Engineer: The target is the CRISPR-associated endoribonuclease Cas6/Csy4, subtype I-F/YPEST, from Selenomonas.

Target sequence: MFSQMIIIKPGTGISANVIISEDIFPVLHRLFVNHGKKFGITFPAYTFDKKGILGNIIEVLCEDKEALAELRLEEVLAPIKDYVKVKREIAATDDYMLFKRVRGENQFETTKRRMEKRGHTELGRPLAMHIRKKNQQVFCHAYIMVKSASTGKAYNIFVAPADVKHGNFSAYGLVLRGEEHA

Starting minibinder: GVKEQLKDREEDIIKQAINLLEAIISMIEKGELTPIELRHIKVAIENIKLQYEQLMFDVKVYKAEQ

A model of the two together, with the target as the first chain:
């Protein structure tokens, strides 16, 4: 496994999550789509204390050293070099942590769509209890804000550490748990 | 539990908004905003709005269950 770190510089006043969401993650997603689903992302400065926080370091992982070099991360991120430092590619240590998408973030969108389609604004108690239990497990996690390619609408992708060191990656660089999404 | 988690999320959103306002003041005191700084502020506002919309929906769900 090989890695390359992107470190967000201190002192901007803007949160690291904004820079990840606006400047880094969209670039990485585009690269992974264009170069294949063989790259992972991880967050070495990740913390969880009641809430997940990604931190200021993004690490790109690949088993193929030449494939990682072909992304040309330093060149691609040069326009924001005042905000980030791209480190040289290294062999990853054994302590890396993969990240997964936390499922259930679509419950807000799904429920809102159902309410709008049916023309009612009030949830019944059984449906509300079902939705609450599922949402309760999602919104404590760290997130990346992304925009829908089809609508341009912003939404959050919630992420958490995966219990695995290997696996297939999505085009977001997040490990899959035996399910494929379109 | 759930009520406490909703309160923690609300407090976090408020802290993010205050921190953003302080960052905006600091940028203005340095001089004119750069195009990149303006873009970052707009994205930060959009992110806070999205979080608030999600929180308000979950509050509605919590109240409907009660």
């Amino acid at each position: 496994m090989f890695s390359q770190m992107i470190i967000i510089k201190p002192g901007t006043g803007i949160s690291a999550n904004v820079i990840i969401s606006e400047d880094i993650f969209p670039v990485l997603h585009r690269l992974f789509v264009n170069h294949g689903k063989k790259f992972g992302i991880t967050f070495p400065a990740y913390t969880f204390d009641k809430k997940g926080i990604l931190g200021n370091i993004i690490e790109v992982l690949c088993e193929d050293k030449e494939a990682l070099a072909e992304l040309r991360l330093e060149e691609v991120l040069a326009p924001i070099k005042d905000y980030v430092k791209v480190k040289r590619e290294i062999a990853a240590t054994d302590d890396y942590m993969l990240f997964k998408r936390v499922r259930g973030e679509n419950q807000f969108e799904t429920t809102k769509r159902r309410m709008e389609k049916r023309g009612h604004t009030e949830l019944g108690r059984p449906l509300a209890m079902h939705i609450r239990k599922k949402n309760q497990q999602v919104f404590c996690h760290a997130y990346i804000m992304v925009k829908s390619a089809s609508t341009g609408k912003a939404y959050n992708i919630f992420v958490a550490p995966a219990d695995v060191k290997h696996g297939n990656f999505s085009a977001y660089g997040l490990v899959l748990r035996g399910e494929e999404h379109a | 539990g759930v009520k406490e988690q909703l309160k923690d999320r609300e407090e976090d959103i408020i802290k993010q908004a205050i921190n953003l306002l302080e960052a905006i003041i600091s940028m203005i005191e340095k001089g004119e905003l750069t195009p990149i700084e303006l873009r970052h502020i707009k994205v930060a506002i959009e992110n806070i709005k999205l979080q608030y919309e999600q929180l308000m929906f979950d509050v509605k769900v919590y109240k409907a269950e009660q």

Analyst: All structures and binding effects here are computed predictions, not measurements.

Engineer: In binder helix 2, Phe57 rests against target Phe108, Thr111 and Met115, while Lys60 grazes Met115 and Thr121. How do Phe57→Gln and Lys60→Ile affect predicted affinity?

Analyst: They have no discernible predicted effect, so the starting design remains our template, the best so far. Gln57 hydrogen-bonds to target Asn106 and Glu109, and both new residues touch Phe108, perhaps offsetting the lost ring.

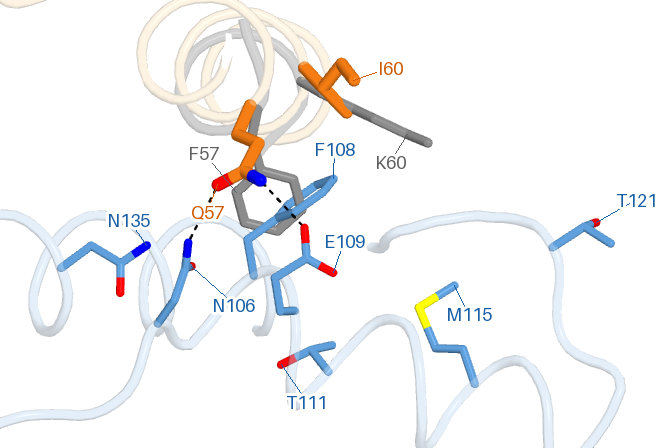
Phe57→Gln and Lys60→Ile, with old side chains gray, new ones orange, and target residues, including Asn106, Phe108 and Glu109, blue. Only one of the repeated predictions is pictured each time, with dashes for its possible hydrogen bonds; the text follows the consensus of the predictions, so the two can differ.

Engineer: Binder Arg9, in helix 1, contacts target Phe139; Leu50, in helix 2, contacts Met145 and Tyr155. Do Arg9→His and Leu50→Phe tighten or loosen the modelled complex?

Analyst: They loosen it. His9 only brushes target Lys51 and Phe139, Phe50 meets Asn156, and binder Glu46 loses its packing and its salt bridge to target Lys147. The bulky ring may disturb that strand surface, though either substitution could be responsible.

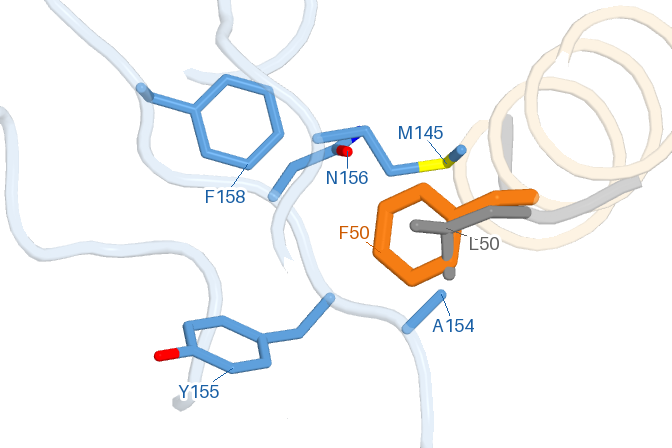
Leu50→Phe with target Met145, Tyr155 and Asn156.

Engineer: Binder Gln51 hydrogen-bonds to target Tyr143, and Phe57 lies against Phe108. Does the candidate with Gln51→Tyr and Phe57→Thr retain, exceed or fall short of the template's predicted binding?

Analyst: It falls far short. The binder cannot be placed reliably, so there are no contacts to explain why.

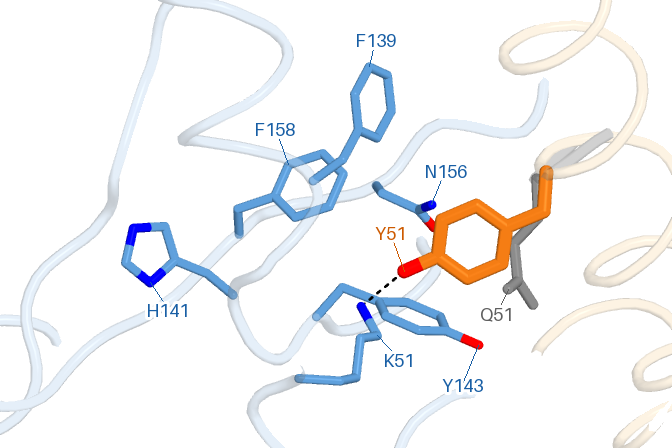
Gln51→Tyr with target Phe139, His141 and Tyr143.

Engineer: Binder Val43 touches target Val18 and Glu22, and Leu50 touches Met145 and Tyr155. What do Val43→Ile and Leu50→Met do?

Analyst: Predicted affinity decreases sharply. Both keep their partners and Met50 adds target Ala154, but binder Glu46 again loses its bridge to Lys147. Even conservative changes may unsettle that charge pair.

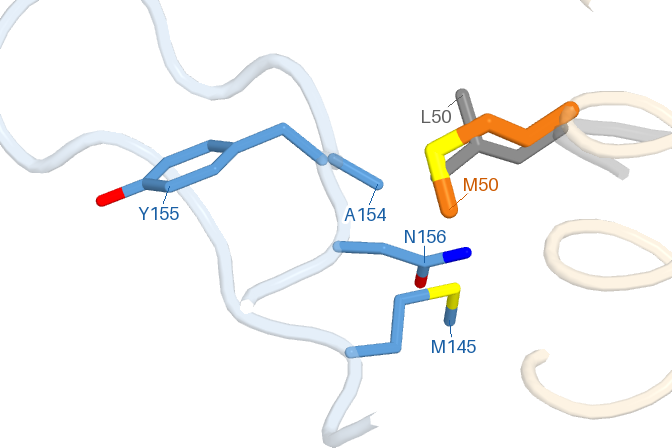
Leu50→Met with target Met145, Ala154 and Tyr155.

Engineer: Do Leu50→Asp and Phe57→Met, replacing the binder's contacts around target Met145 and Phe108 respectively, tighten or loosen the modelled complex?

Analyst: They loosen it greatly, leaving no dependable arrangement. A carboxylate may be costly against hydrophobic Met145, but its effect is not isolated.

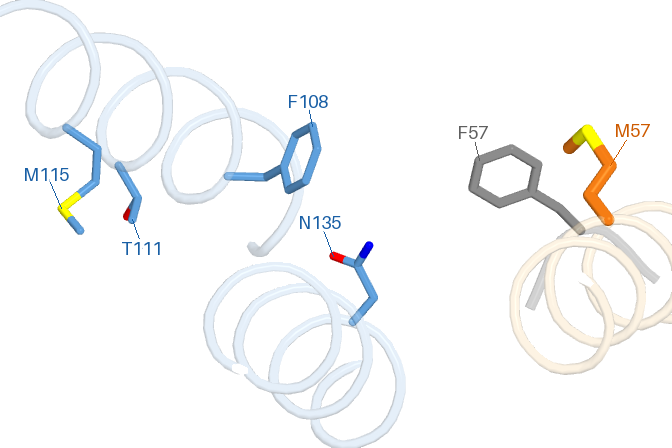
Phe57→Met with target Phe108, Thr111 and Met115.

Engineer: Ala23, in binder helix 1, sits against Gly13 in a target loop. How does Ala23→Gln compare with the template?

Analyst: It retains the predicted binding and is not carried forward. Gln23 contacts target Ile14 and hydrogen-bonds to its backbone, perhaps only repaying the cost of taking an amide out of water.

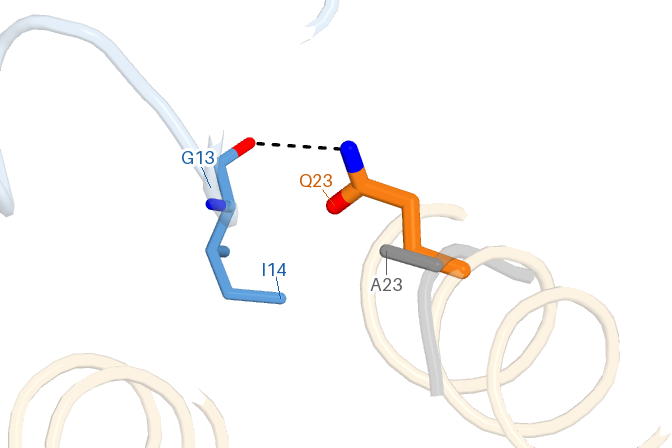
Ala23→Gln with target Gly13 and Ile14.

Engineer: What is the effect of Phe57→Asp alone, removing the binder's ring from target Phe108, Thr111 and Met115?

Analyst: Computed affinity is about the same, and the template stays. Asp57 sits near the like-charged target Glu109, but binder Val61 gains contact with Phe108, which may compensate.

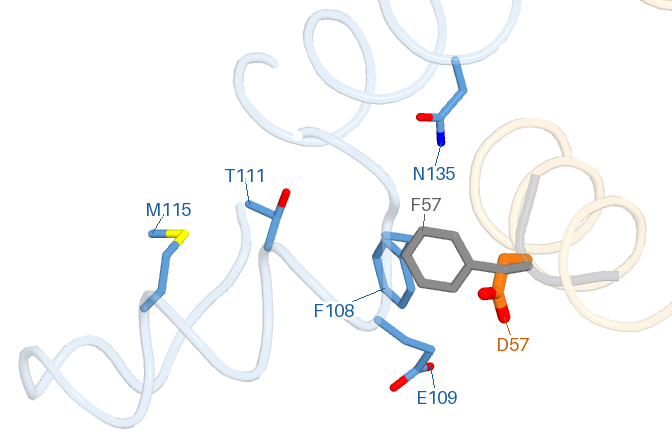
Phe57→Asp with target Phe108, Glu109 and Met115.

Engineer: Binder Glu53 skims target Phe108 and Lys112, while Gln54 leans on Phe139. Do Glu53→Tyr and Gln54→Phe tighten or loosen the modelled complex?

Analyst: They loosen it severely, and no trustworthy placement emerges. Two adjacent rings might crowd this site, though that is conjecture.

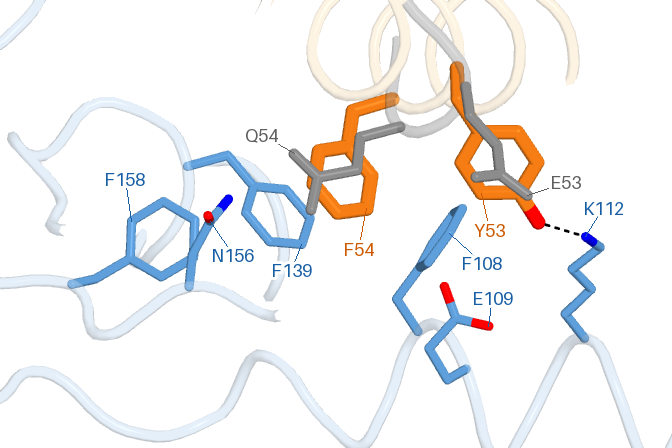
Glu53→Tyr and Gln54→Phe with target Phe108, Lys112 and Phe139.

Engineer: Gln54→Asn shortens that same binder side chain beside target Phe139. Does it retain, exceed or fall short of the template's predicted binding?

Analyst: It exceeds it and becomes the template. Asn54 keeps target Phe139, adds Phe108 and hydrogen-bonds to Lys112. The shorter amide seems better positioned to combine packing with a polar contact.

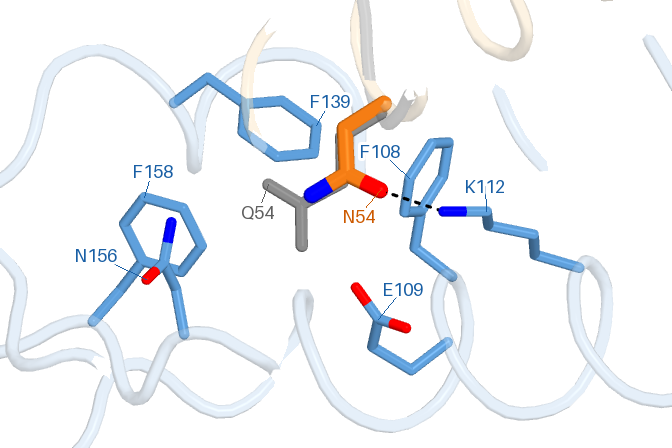
Gln54→Asn with target Phe108, Lys112 and Phe139.

Engineer: In this template's helix 1, Arg9 contacts target Phe139, and Asp12 forms a salt bridge with target Lys51. What follows from Arg9→Ala and Asp12→Gln?

Analyst: Predicted affinity drops steeply. Neither replacement holds a lasting target contact. Losing arginine's reach, aspartate's charge or both probably weakens this helix's hold.

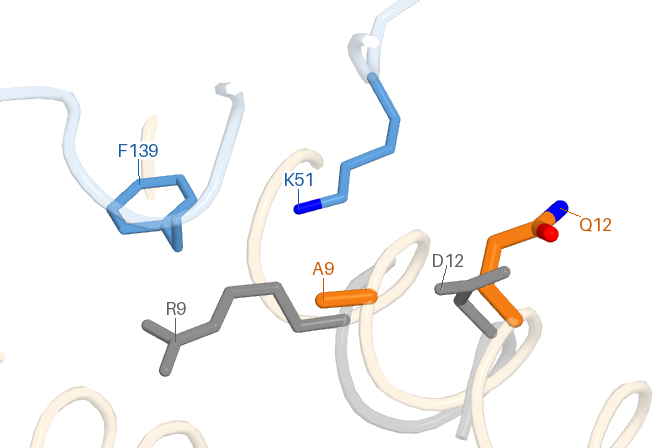
Arg9→Ala and Asp12→Gln with target Lys51 and Phe139.

Engineer: Binder Asp58 touches target Phe108. Glu65, near the binder's end, has a salt bridge with target Arg132 and a backbone hydrogen bond with Arg125. Do Asp58→Arg and Glu65→Phe tighten or loosen the modelled complex?

Analyst: They loosen it. Arg58 spreads over target Phe108, Val138 and Phe139, while Phe65 keeps the packing against Ala128, Met129 and Arg132 but loses both polar links. Those losses may outweigh the gains.

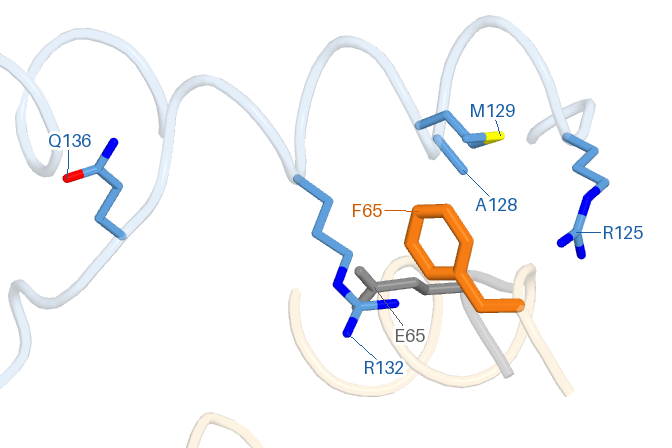
Glu65→Phe with target Arg125, Met129 and Arg132.

Engineer: Binder Phe57 now covers target Phe108, Thr111, Lys112 and Met115. How does Phe57→Val measure up to the template?

Analyst: Its predicted binding falls short. Val57 finds no stable partner, binder Asn54 loses target Phe108, and binder Ala64 loses Leu123. The tolerated glutamine and aspartate candidates used the earlier template and brought binder Val61 onto Phe108; that missing compensation may explain the difference.

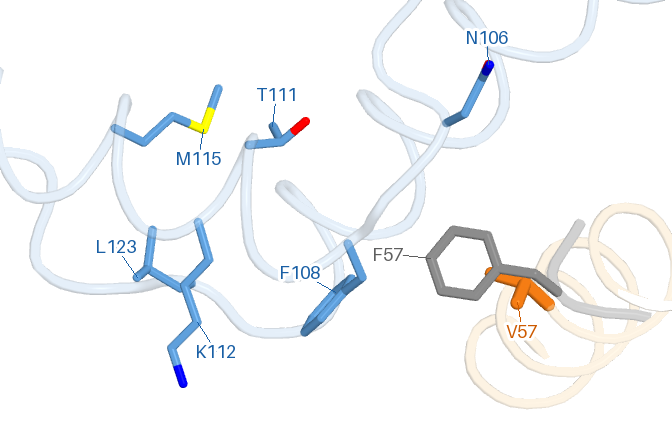
Phe57→Val with target Phe108, Lys112 and Met115.

Engineer: Binder Arg39 forms salt bridges with target Glu22 and Asp23, as binder Glu46 does with Lys147. What effect do Arg39→His and Glu46→Phe have?

Analyst: Expected affinity decreases greatly, with no reliable bound structure. Removing complementary charges at both sites is a plausible cause, though their shares are unknown.

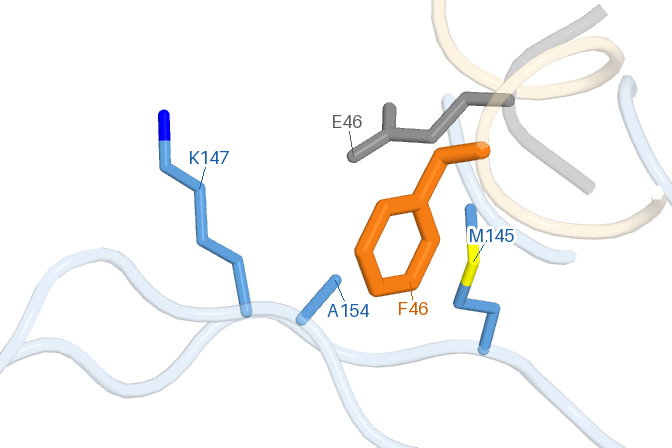
Glu46→Phe with target Met145, Lys147 and Ala154.

Engineer: Binder His40 nestles among target Ile14, Val18 and Tyr83 and hydrogen-bonds to Asp23; binder Asn47 bonds to Tyr143 and Asn156. Do His40→Arg and Asn47→Glu tighten or loosen the modelled complex?

Analyst: They loosen it markedly. Arg40 gains a salt bridge with target Asp23 and a hydrogen bond to Tyr83 but leaves Ile14 and Val18. Glu47 bonds to target Asn17 and Tyr143, losing Asn156. Longer, charged residues may suit these partly hydrophobic sites poorly.

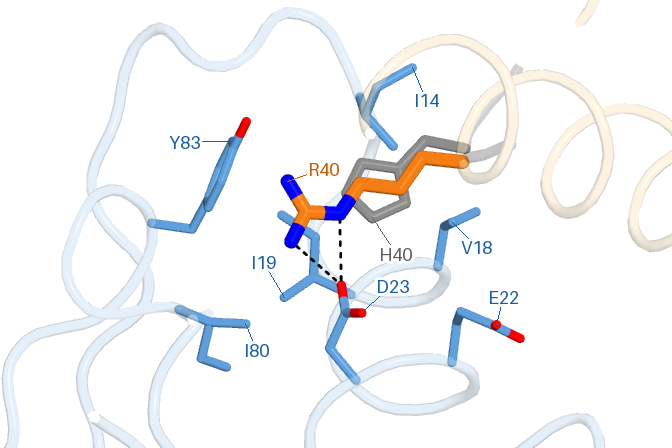
His40→Arg with target Ile14, Val18, Asp23 and Tyr83.

Engineer: Binder Leu50 still meets target Met145 and Tyr155. Does Leu50→Val retain, exceed or fall short of the template's predicted binding?

Analyst: It retains it, and the template keeps leucine. Val50 touches target Ala154 and Tyr155. Unlike the phenylalanine and methionine candidates, this one preserves binder Glu46's salt bridge, which may be why it is tolerated.

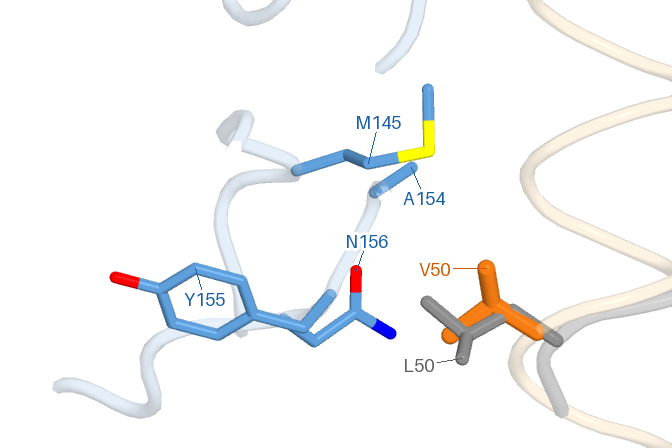
Leu50→Val with target Met145, Ala154 and Tyr155.

Engineer: Binder Glu53 just reaches target Lys112, and Asp58 rests on Phe108. What do Glu53→Asp and Asp58→Ser do?

Analyst: Predicted affinity increases, and both enter the template. Asp53 grazes target Lys112, Ser58 brushes Phe108 and Phe139, and distant binder Glu37 gains a hydrogen bond to Tyr83. That bond also appears in poorer candidates, so the contacts explain little. Removing a charge beside aromatic rings may help, but neither substitution is isolated.

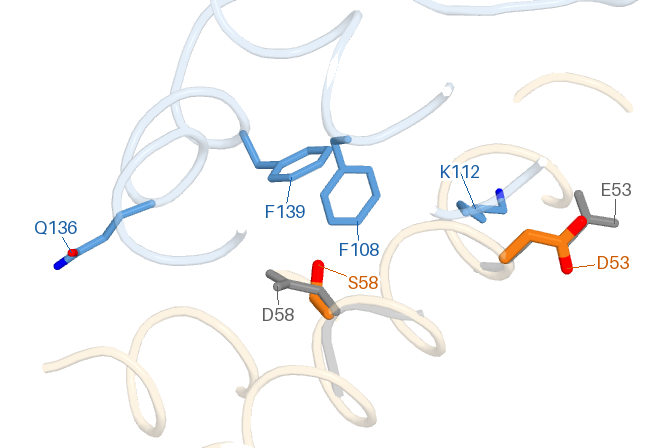
Glu53→Asp and Asp58→Ser with target Phe108, Lys112 and Phe139.

Engineer: Binder Ser58 has only those light contacts, and Glu65 still pairs with target Arg132. Do Ser58→Lys and Glu65→Gln tighten or loosen the modelled complex?

Analyst: They loosen it greatly. Lys58 forms a salt bridge with target Glu105 and lies against Phe108 and Phe139, but binder Asn54 loses Phe108 and Lys112. Gln65 keeps the backbone bond but lacks the salt bridge. Crowding by lysine, the lost charge pair or both could be responsible.

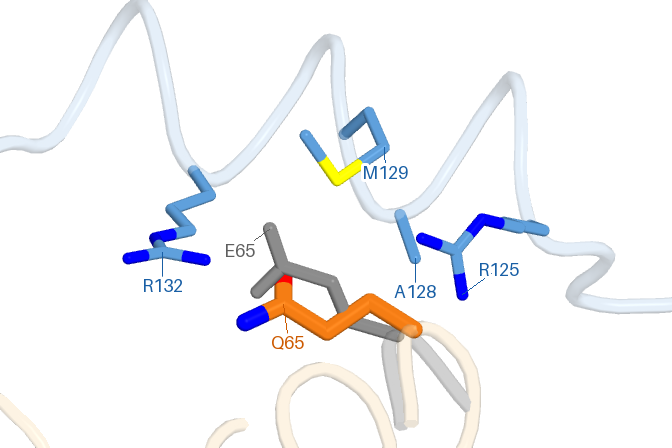
Glu65→Gln with target Arg125, Met129 and Arg132.

Engineer: Which design is best overall?

Analyst: The one carrying Glu53→Asp, Gln54→Asn and Asp58→Ser. It is predicted to bind far better than the start, with a confidently modelled interface.

Its sequence: GVKEQLKDREEDIIKQAINLLEAIISMIEKGELTPIELRHIKVAIENIKLQYDNLMFSVKVYKAEQ

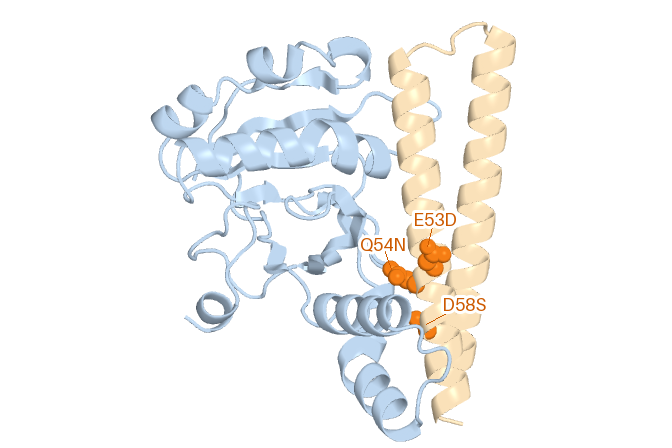
The whole final complex, with the target pale blue, the binder pale orange and side chains that differ from the start as orange spheres.

Engineer: What does this target want from a binder?

Analyst: The predictions favor complementary charges along binder helix 2: Arg39 for target Glu22 and Asp23, Glu46 for Lys147, and Glu65 for Arg132. Between them, they favor hydrogen-bonding side chains: His40 for target Asp23, Asn47 and Gln51 for Tyr143, and the short amide of Asn54 for Lys112. Asn54 is the only gain traced to a single substitution; most other preferences are inferred from pairs.

For packing, they favor binder valine at 43, leucine or valine at 50, and Arg9 and Asp12 beside target Phe139 and Lys51. Phe57 is worth keeping alongside Asn54, and the small Asp53 and Ser58 do well together.

The predictions argue against trading salt bridges for packing, putting bulk or charge at binder position 50, adding rings at 53 and 54 together, or placing long basic residues at 58. A new contact is no guarantee of improvement, especially when neighboring residues lose theirs.